# Editing a minibinder against a gene product 88 domain-containing protein

One arginine stood out on the target's surface. In the starting model, three binder residues met it in three different ways: by hydrogen bonding, by a salt bridge and by nonpolar contact. It belonged to a gene product 88 domain-containing protein from a marine sediment metagenome, and its partner was a minibinder of 88 residues.

The target sequence: MNYLNTNSALKKDKIFKFSLPVKKTCKGAKECLKFCYATKGAYMVYKKTVDKAHARNFKFSKSMFFASRIVEEIDRRKIKIVRIHDCGDFYNQVYLNKWTEIAKNLPDTRFYAYTKSLQLDFKAFTRLPNTKIIQSFGGKHDDLIDFDKPHARVFNTDYELWARGYVDSSYSDLVALNTKSLFIGLTKH

The starting binder: MKRFRYGQKLTKEDVEELIRELDAGFDRKSLEEQKNVFLKIYNILLDHGAPEDIVKRAAEGLPYATTPAGMRRNYEHQRAILEELARR

Computed backbone of the complex, before any changes:
Amino acid sequence: MNYLNTNSALKKDKIFKFSLPVKKTCKGAKECLKFCYATKGAYMVYKKTVDKAHARNFKFSKSMFFASRIVEEIDRRKIKIVRIHDCGDFYNQVYLNKWTEIAKNLPDTRFYAYTKSLQLDFKAFTRLPNTKIIQSFGGKHDDLIDFDKPHARVFNTDYELWARGYVDSSYSDLVALNTKSLFIGLTKH
Amino acid sequence: MKRFRYGQKLTKEDVEELIRELDAGFDRKSLEEQKNVFLKIYNILLDHGAPEDIVKRAAEGLPYATTPAGMRRNYEHQRAILEELARR
């Protein structure tokens, strides 16, 4: 069973992701994110299948075998870059600590995450040389964002992104992963 | 530790803290790290509704901060702007 997958945007850069249900795991998100799902037409059919896969992943993330199974999958599939959550977030410290264990065991794999769960302790994870945490604006904990660490904002226009001095990562997460800038920008399109 | 609450107007104490953060080990930082300090201060001023004349002057210094000499000039420029803001 494979727990990591990709999407069209991430596939270009050979990035794999682990997805969780938004409502159960995004503890740092604002109420408005509760309504980010598209619910119309054919999407509702795919939504049920996607929600089932996310629910399976959430249950599996609680297992004592989570870290070892993810390490086995990454090693077997020769995965080089993992985005931890394209959907969902770190829901507690125990779960985050499992990703720290995974990253320790796979020093040749790069792990990164955008997170609004800024109340958690990321020190053990970020101390590893193969990891990156990008703090995301727009959650409940924006006052915890540390500008001395990588952080991300969403802008309405490329001009606003540029005028604020942010690096544009809209077209590839590799920009966000590889930049030395702490100011990572995304535009709505 | 963070003392700047998103969306709230900066107090005099907040501006004095920005000055201390600007001064903290600035000369020991790489050019990229120095640039991050200037961008940090600029974005905090914008996020907290600093006066438009202050924001405009802070932005004007940023293009010149590409060499060691430019970084030194912009450091002095940014520091003077913050000192003026603290007096208002």
């Amino acid at each position: 069973m494979n727990y990591l997958n990709t999407n069209s945007a991430l596939k270009k850069d050979k990035i794999f992701k682990f997805s969780l249900p938004v409502k159960k795991t995004c503890k740092g998100a604002k109420e408005c994110l509760k309504f980010c799902y598209a619910t119309k037409g054919a999407y509702m059919v795919y939504k049920k299948t996607v929600d089932k896969a996310h629910a399976r992943n959430f249950k599996f993330s609680k297992s004592m075998f989570f870290a070892s199974r993810i390490v086995e999958e990454i090693d077997r599939r020769k995965i080089k870059i993992v985005r931890i959550h394209d959907c969902g977030d770190f829901y507690n410290q125990v779960y985050l600590n499992k990703w720290t264990e995974i990253a320790k065991n796979l020093p040749d794999t790069r792990f990164y995450a955008y997170t609004k769960s800024l109340q958690l302790d990321f020190k053990a994870f970020t101390r590893l040389p193969n990891t990156k945490i990008i703090q995301s604006f727009g959650g409940k904990h924006d006052d915890l964002i540390d500008f001395d660490k990588p952080h991300a904002r969403v802008f309405n226009t490329d001009y606003e992104l540029w005028a604020r001095g942010y690096v544009d990562s809209s077209y590839s997460d590799l920009v966000a992963l590889n930049t030395k800038s702490l100011f990572i920008g995304l535009t709505k399109h | 530790m963070k003392r700047f609450r998103y969306g709230q107007k900066l107090t005099k104490e907040d501006v004095e803290e920005l000055i201390r953060e600007l001064d903290a080990g600035f000369d020991r930082k790489s050019l990229e790290e120095q640039k991050n300090v200037f961008l940090k201060i600029y974005n905090i001023l914008l996020d907290h509704g600093a006066p438009e004349d202050i924001v405009k002057r802070a932005a004007e210094g940023l293009p010149y901060a590409t060499t060691p000499a430019g970084m030194r000039r912009n450091y002095e420029h940014q520091r003077a702007i913050l000192e003026e803001l603290a007096r208002r």

All structures and binding outcomes here were predicted by a model, not measured.

That arginine was R164. The binder's second helix lay against it and against two target phenylalanines, F147 and F183, while a loop near the binder's N terminus reached the target's F137. As we go, residues numbered above 100 are the target's, and the rest, including every edit, are the binder's.

## Y42H+N43R

We begin on the second helix. Y42 only grazed the target's A163 and R164, while N43 hydrogen-bonded to both the backbone and the side chain of R164. Predicted binding by the Y42H+N43R design trailed far behind that of the starting binder.

The model could no longer place the binder with confidence. A long, positive arginine probably fitted poorly beside R164, although the histidine may have contributed.

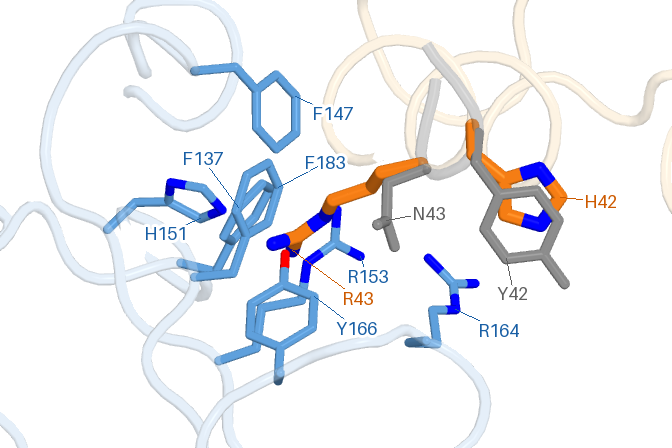
Y42H+N43R laid onto the earlier pose near target R153, R164 and F183, with old side chains gray, new ones orange and target residues blue. Each close-up shows one of several predicted models, with close polar atoms joined by dashes; the text follows the consensus of the predictions, so the two can differ.

## K40R+N43L

K40 rested on the target's F147 and formed a salt bridge with D148. This design made it arginine and exchanged the hydrogen-bonding N43 for leucine. With K40R+N43L, the binder was predicted to hold the target far less firmly.

Again, no reliable pose emerged. Arginine preserved the charge at position 40, whereas leucine had no side-chain group for hydrogen bonding, making it the likelier cause.

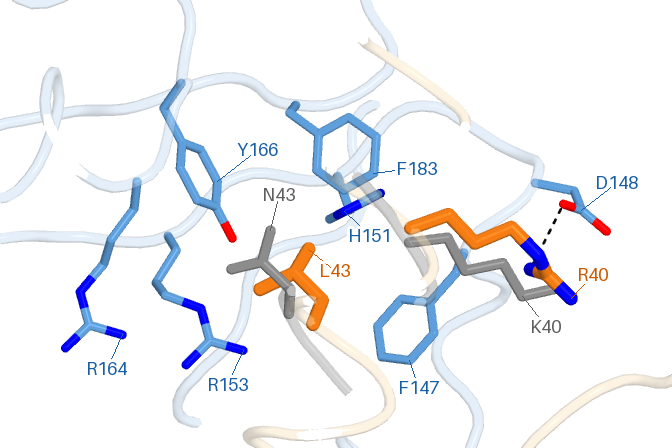
K40R+N43L near target F147, D148 and R164.

## F4Y+E32Q

F4, in the N-terminal loop, made no lasting contact, and E32 lay against the target's K180. According to the structural model, F4Y+E32Q increased binding, and both edits were carried forward.

Y4 found no steady partner, Q32 still lay against K180, and the binder's N36 lost its contact with F183. These contacts did not explain the gain, and neither edit could be credited alone.

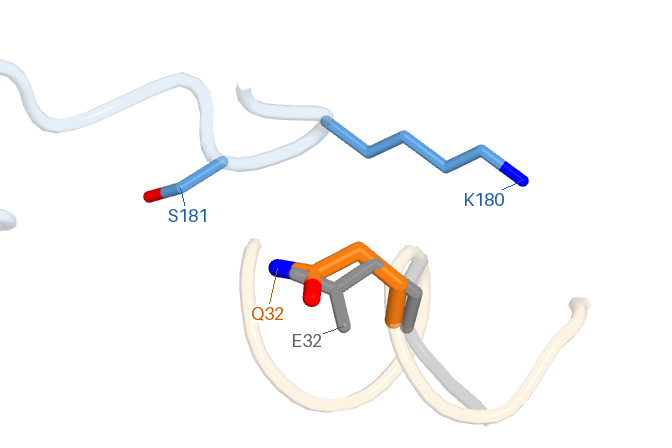
E32Q beside target K180 and S181.

## Y6L+N43A

Y6 leaned on the target's F137, and N43 now touched F183 as well as bonding to R164. The computed verdict on Y6L+N43A was that binding worsened greatly.

The binder's placement became uncertain. Alanine removed the amide at position 43 and leucine removed the ring at position 6, and either loss could have mattered.

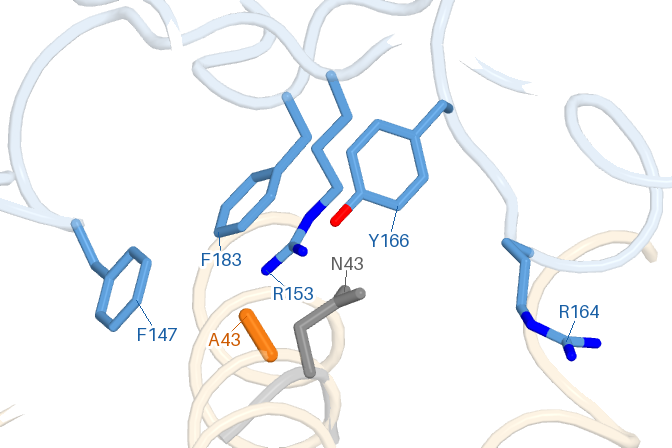
N43A among target R164, Y166 and F183.

## K2S+N43S

Next, serine replaced both K2, which had no steady partner, and N43, with its bonds to R164. Against the best design so far, K2S+N43S was far weaker in predicted binding.

S2 brushed the target's D143 and I145. S43 touched F147 but made neither bond to R164, and the binder's D47 also lost its salt bridge to that arginine. New contacts from M1, Y6 and Q32 did not compensate. Serine, though polar, was probably too short to stand in for asparagine.

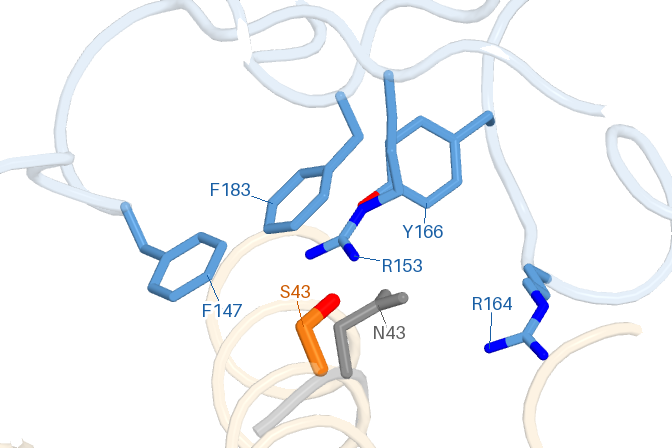
N43S near target F147, R164 and F183.

## I44L+T66D

I44 sat against the target's F147, while T66 lay in a loop without steady target contact. Following I44L+T66D, the complex was predicted to be more stable, and both edits were kept.

L44 still met F147, and Q32 gained contact with S181. Leucine, which branches farther from the backbone, may have suited the helix or the aromatic ring better, but its effect was not separated from that of T66D.

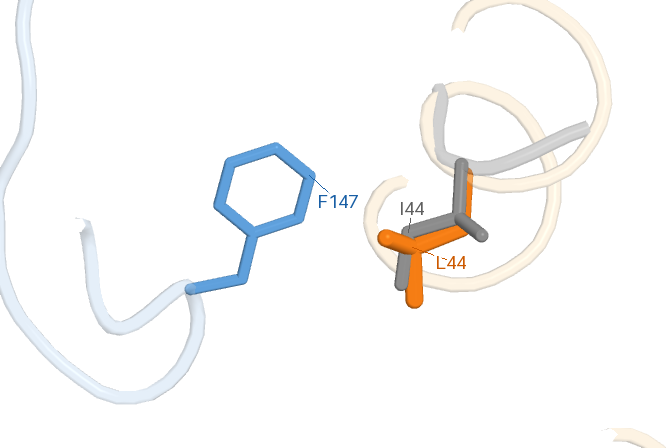
I44L against target F147.

## E21S

E21 was on the first helix and made no sustained contact with the target. Predicted binding by the E21S design surpassed that of the best design so far, so the serine stayed.

S21 had no steady contact either. Here the credit belonged to a single edit, yet the interface offered no explanation.

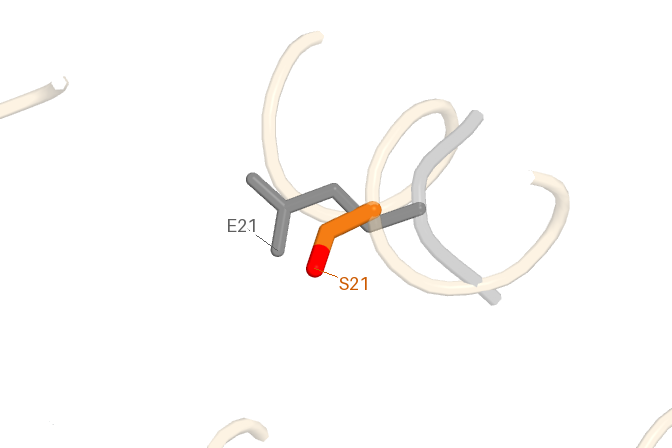
E21S, with no target residue close enough to be drawn.

## N43S+L46A

Both of these residues engaged R164, N43 through hydrogen bonds and L46 through packing. With N43S+L46A, the modelled binder held the target much less firmly.

Both smaller side chains only skimmed the target, and the binder's Y42 settled against R164 without rescuing the design. Shortening two of the arginine's partners probably left it poorly held.

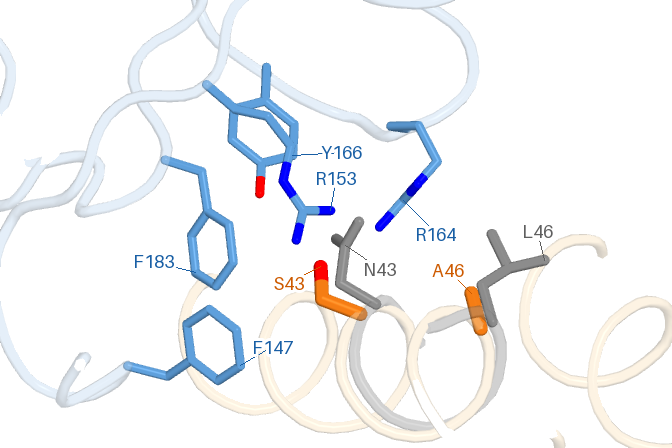
N43S+L46A around target R164, with F147, Y166 and F183 nearby.

## Q32Y+Y42L

Q32 lay against the target's K180 and S181, and Y42 still grazed A163 and R164. In the model, Q32Y+Y42L decreased binding.

Y32 kept K180 but lost S181, L42 brushed only A163, and N36 regained F183. A bulky ring may have suited that polar target loop less well than glutamine did, though this design alone could not assign the blame.

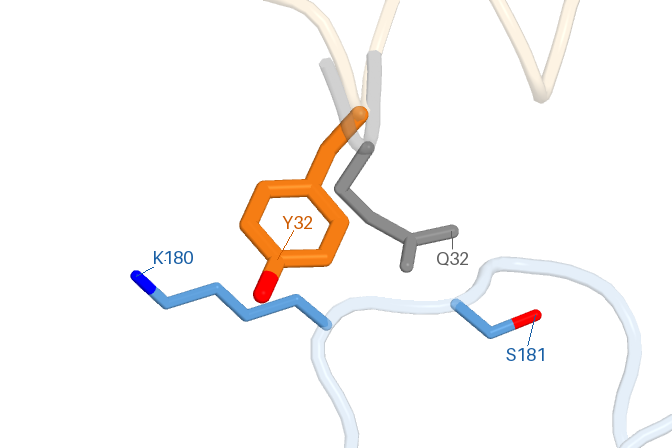
Q32Y beside target K180 and S181.

## D47E

D47 formed salt bridges with two target arginines, R153 and R164. Glutamate kept the charge and added one methylene group. The predicted verdict on D47E was much worse binding.

E47 still made both salt bridges, so the contacts alone did not account for the drop. Perhaps the longer side chain could keep them only by straining itself or shifting the helix. Even a conservative edit could be costly.

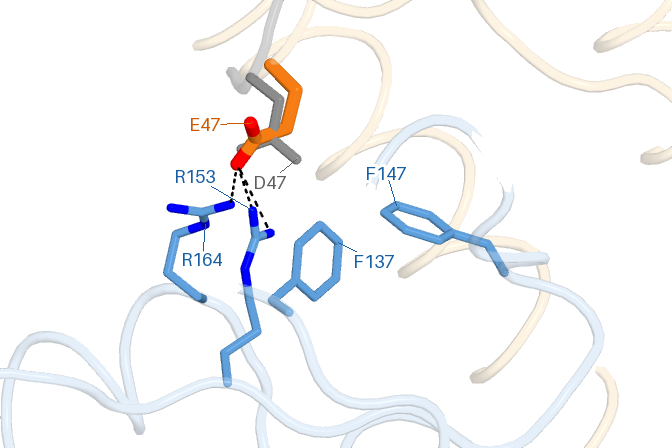
D47E facing target R153 and R164.

## M1F+L46Y

M1 had no regular partner, L46 rested on R164, and both became aromatic. Compared with the best design so far, M1F+L46Y was about equivalent in computed binding, and it was not kept.

F1 lay along the target's L144, I145 and D146, Y46 stayed on R164, and Y42 joined it there. Additional contact brought no clear advantage.

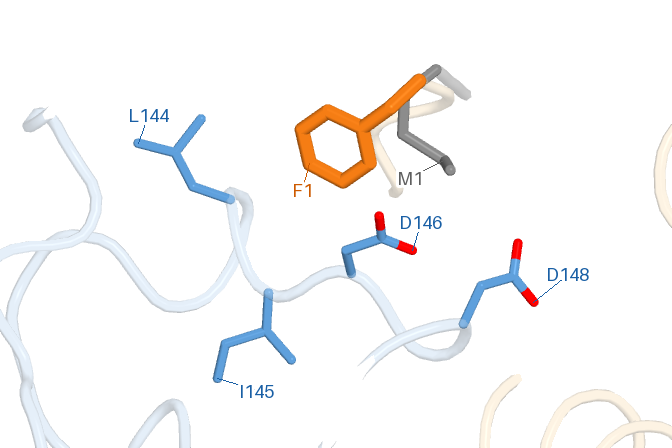
M1F beside target L144, I145 and D146.

## Y42L+L46I

This design changed the lightly touching Y42 together with L46, which lay against R164. Following Y42L+L46I, the modelled complex was about equally stable, and neither edit was carried forward.

L42 grazed A163, and I46 maintained the contact with R164. Since Y42L was tolerated here, Q32Y became the likelier cause of the loss with Q32Y+Y42L.

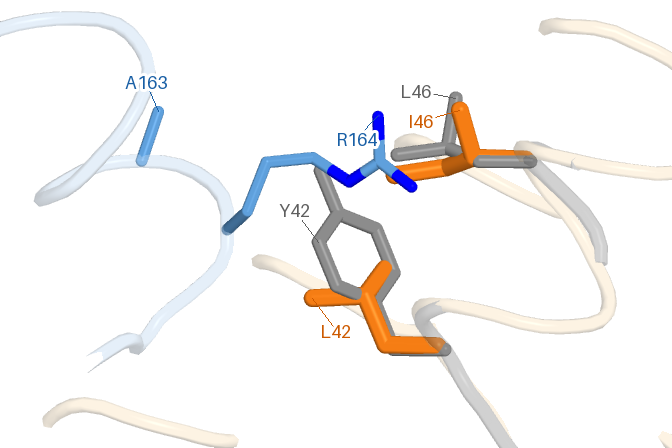
Y42L+L46I beside target A163 and R164.

## Y4G+R5F

Back in the N-terminal loop, Y4 and R5 each made glancing contact with the target's D143. Predicted binding by the Y4G+R5F design fell behind that of the best design so far.

Neither new residue kept a steady contact. Glycine may have loosened the loop, or removing a positive charge near D143 may have cost some attraction.

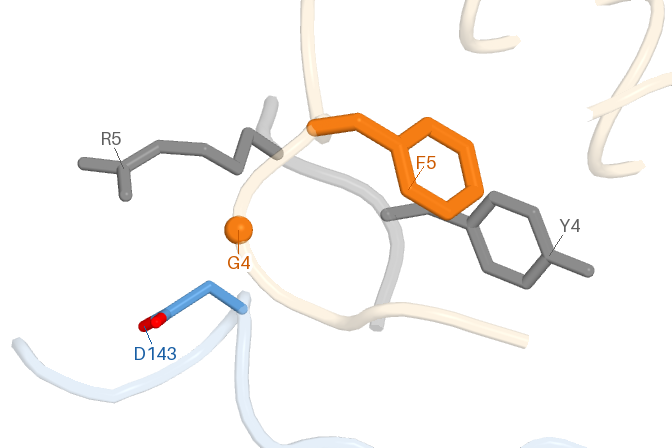
Y4G+R5F near target D143.

## N36F+N43D

By now N36 hydrogen-bonded to the target backbone at K180 and L182 and lay against L182, while N43 held R164 and touched F183. With N36F+N43D, the binder was expected to hold the target far less firmly.

The model found no dependable arrangement for the complex. Neither new side chain could normally donate a hydrogen bond, so two attachments to the target backbone may have gone at once.

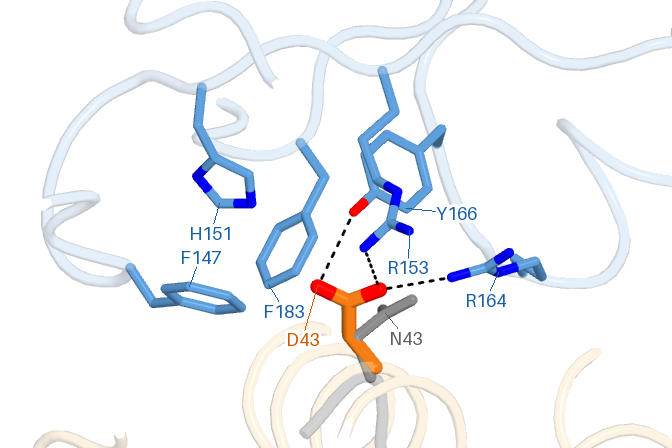
N43D among target R153, R164 and F183.

## Y6H+Y42F

Y6 lay against the target's F137 and D142 and made a backbone hydrogen bond to D143, while Y42 skimmed A163 and R164. According to the model, Y6H+Y42F left binding essentially unaffected, and the edits were not kept.

H6 only brushed D142 and D143, whereas F42 settled onto R164. Either both changes mattered little, or a loss and a gain cancelled.

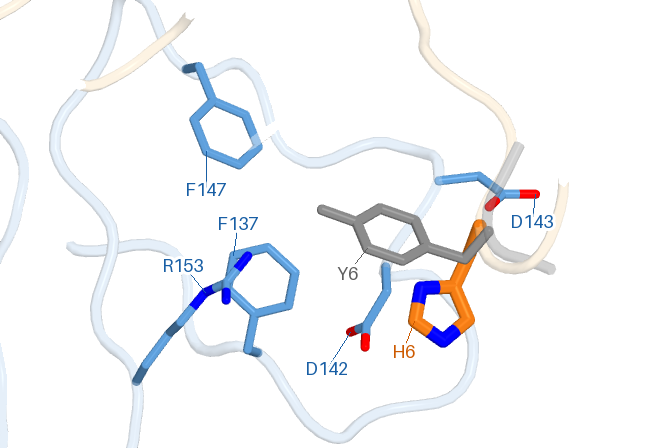
Y6H near target F137, D142 and D143.

## R5K

R5 lightly touched D143, and lysine preserved its positive charge. The computed verdict on R5K was that binding held steady, so arginine remained.

K5 touched D143 just as lightly, and Y6 gained packing against that aspartate. At so loose a contact, either positive side chain seemed to serve.

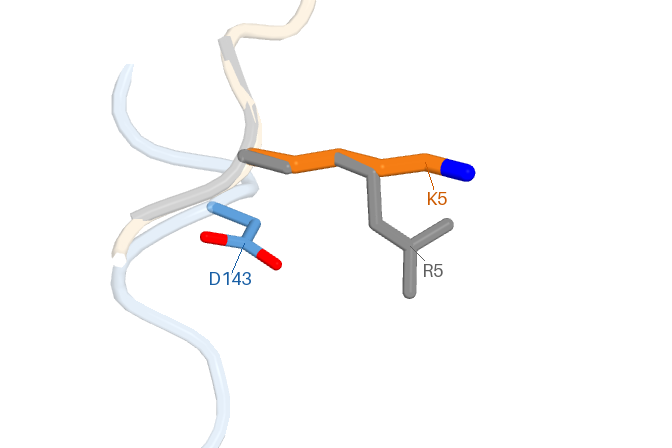
R5K beside target D143.

## F4Y+E21S+E32Q+I44L+T66D

The best design overall was the one reached with E21S, carrying these five edits. Its predicted binding was far better than the starting binder's, and its interface was modelled with confidence.

The final sequence: MKRYRYGQKLTKEDVEELIRSLDAGFDRKSLQEQKNVFLKIYNLLLDHGAPEDIVKRAAEGLPYADTPAGMRRNYEHQRAILEELARR

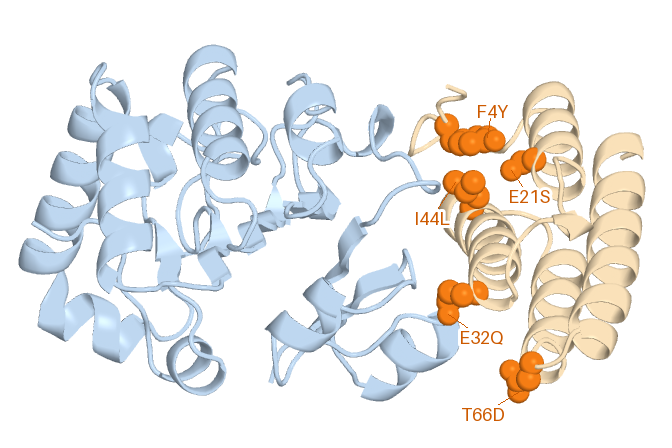
The whole final complex, with the target pale blue, the binder pale orange and the side chains that differ from the start as orange spheres.

So what did this target want? The predictions favored short, polar side chains facing R164: asparagine at binder position 43 for hydrogen bonds, and aspartate at 47 to bridge R153 and R164. Every design that replaced N43 fared far worse, though each carried a second edit, and D47E did so alone.

Around that center, the favored helix placed L39 on G165 and F183, L44 on F147, and K40 on F147 with a salt bridge to D148. The amides Q32 and N36 met the target loop from K180 to L182, while the binder's R3 reached L144 and Y6 reached F137, D142 and D143. Positions 42 and 46 accepted several sizeable aliphatic or aromatic side chains, and S21 helped from outside the interface.

The predictions argued most strongly against replacing N43 or lengthening D47. More tentatively, because the edits came in pairs, they disfavored aromatic rings at 32 and 36, alanine at 46, and Y4G+R5F in the N-terminal loop.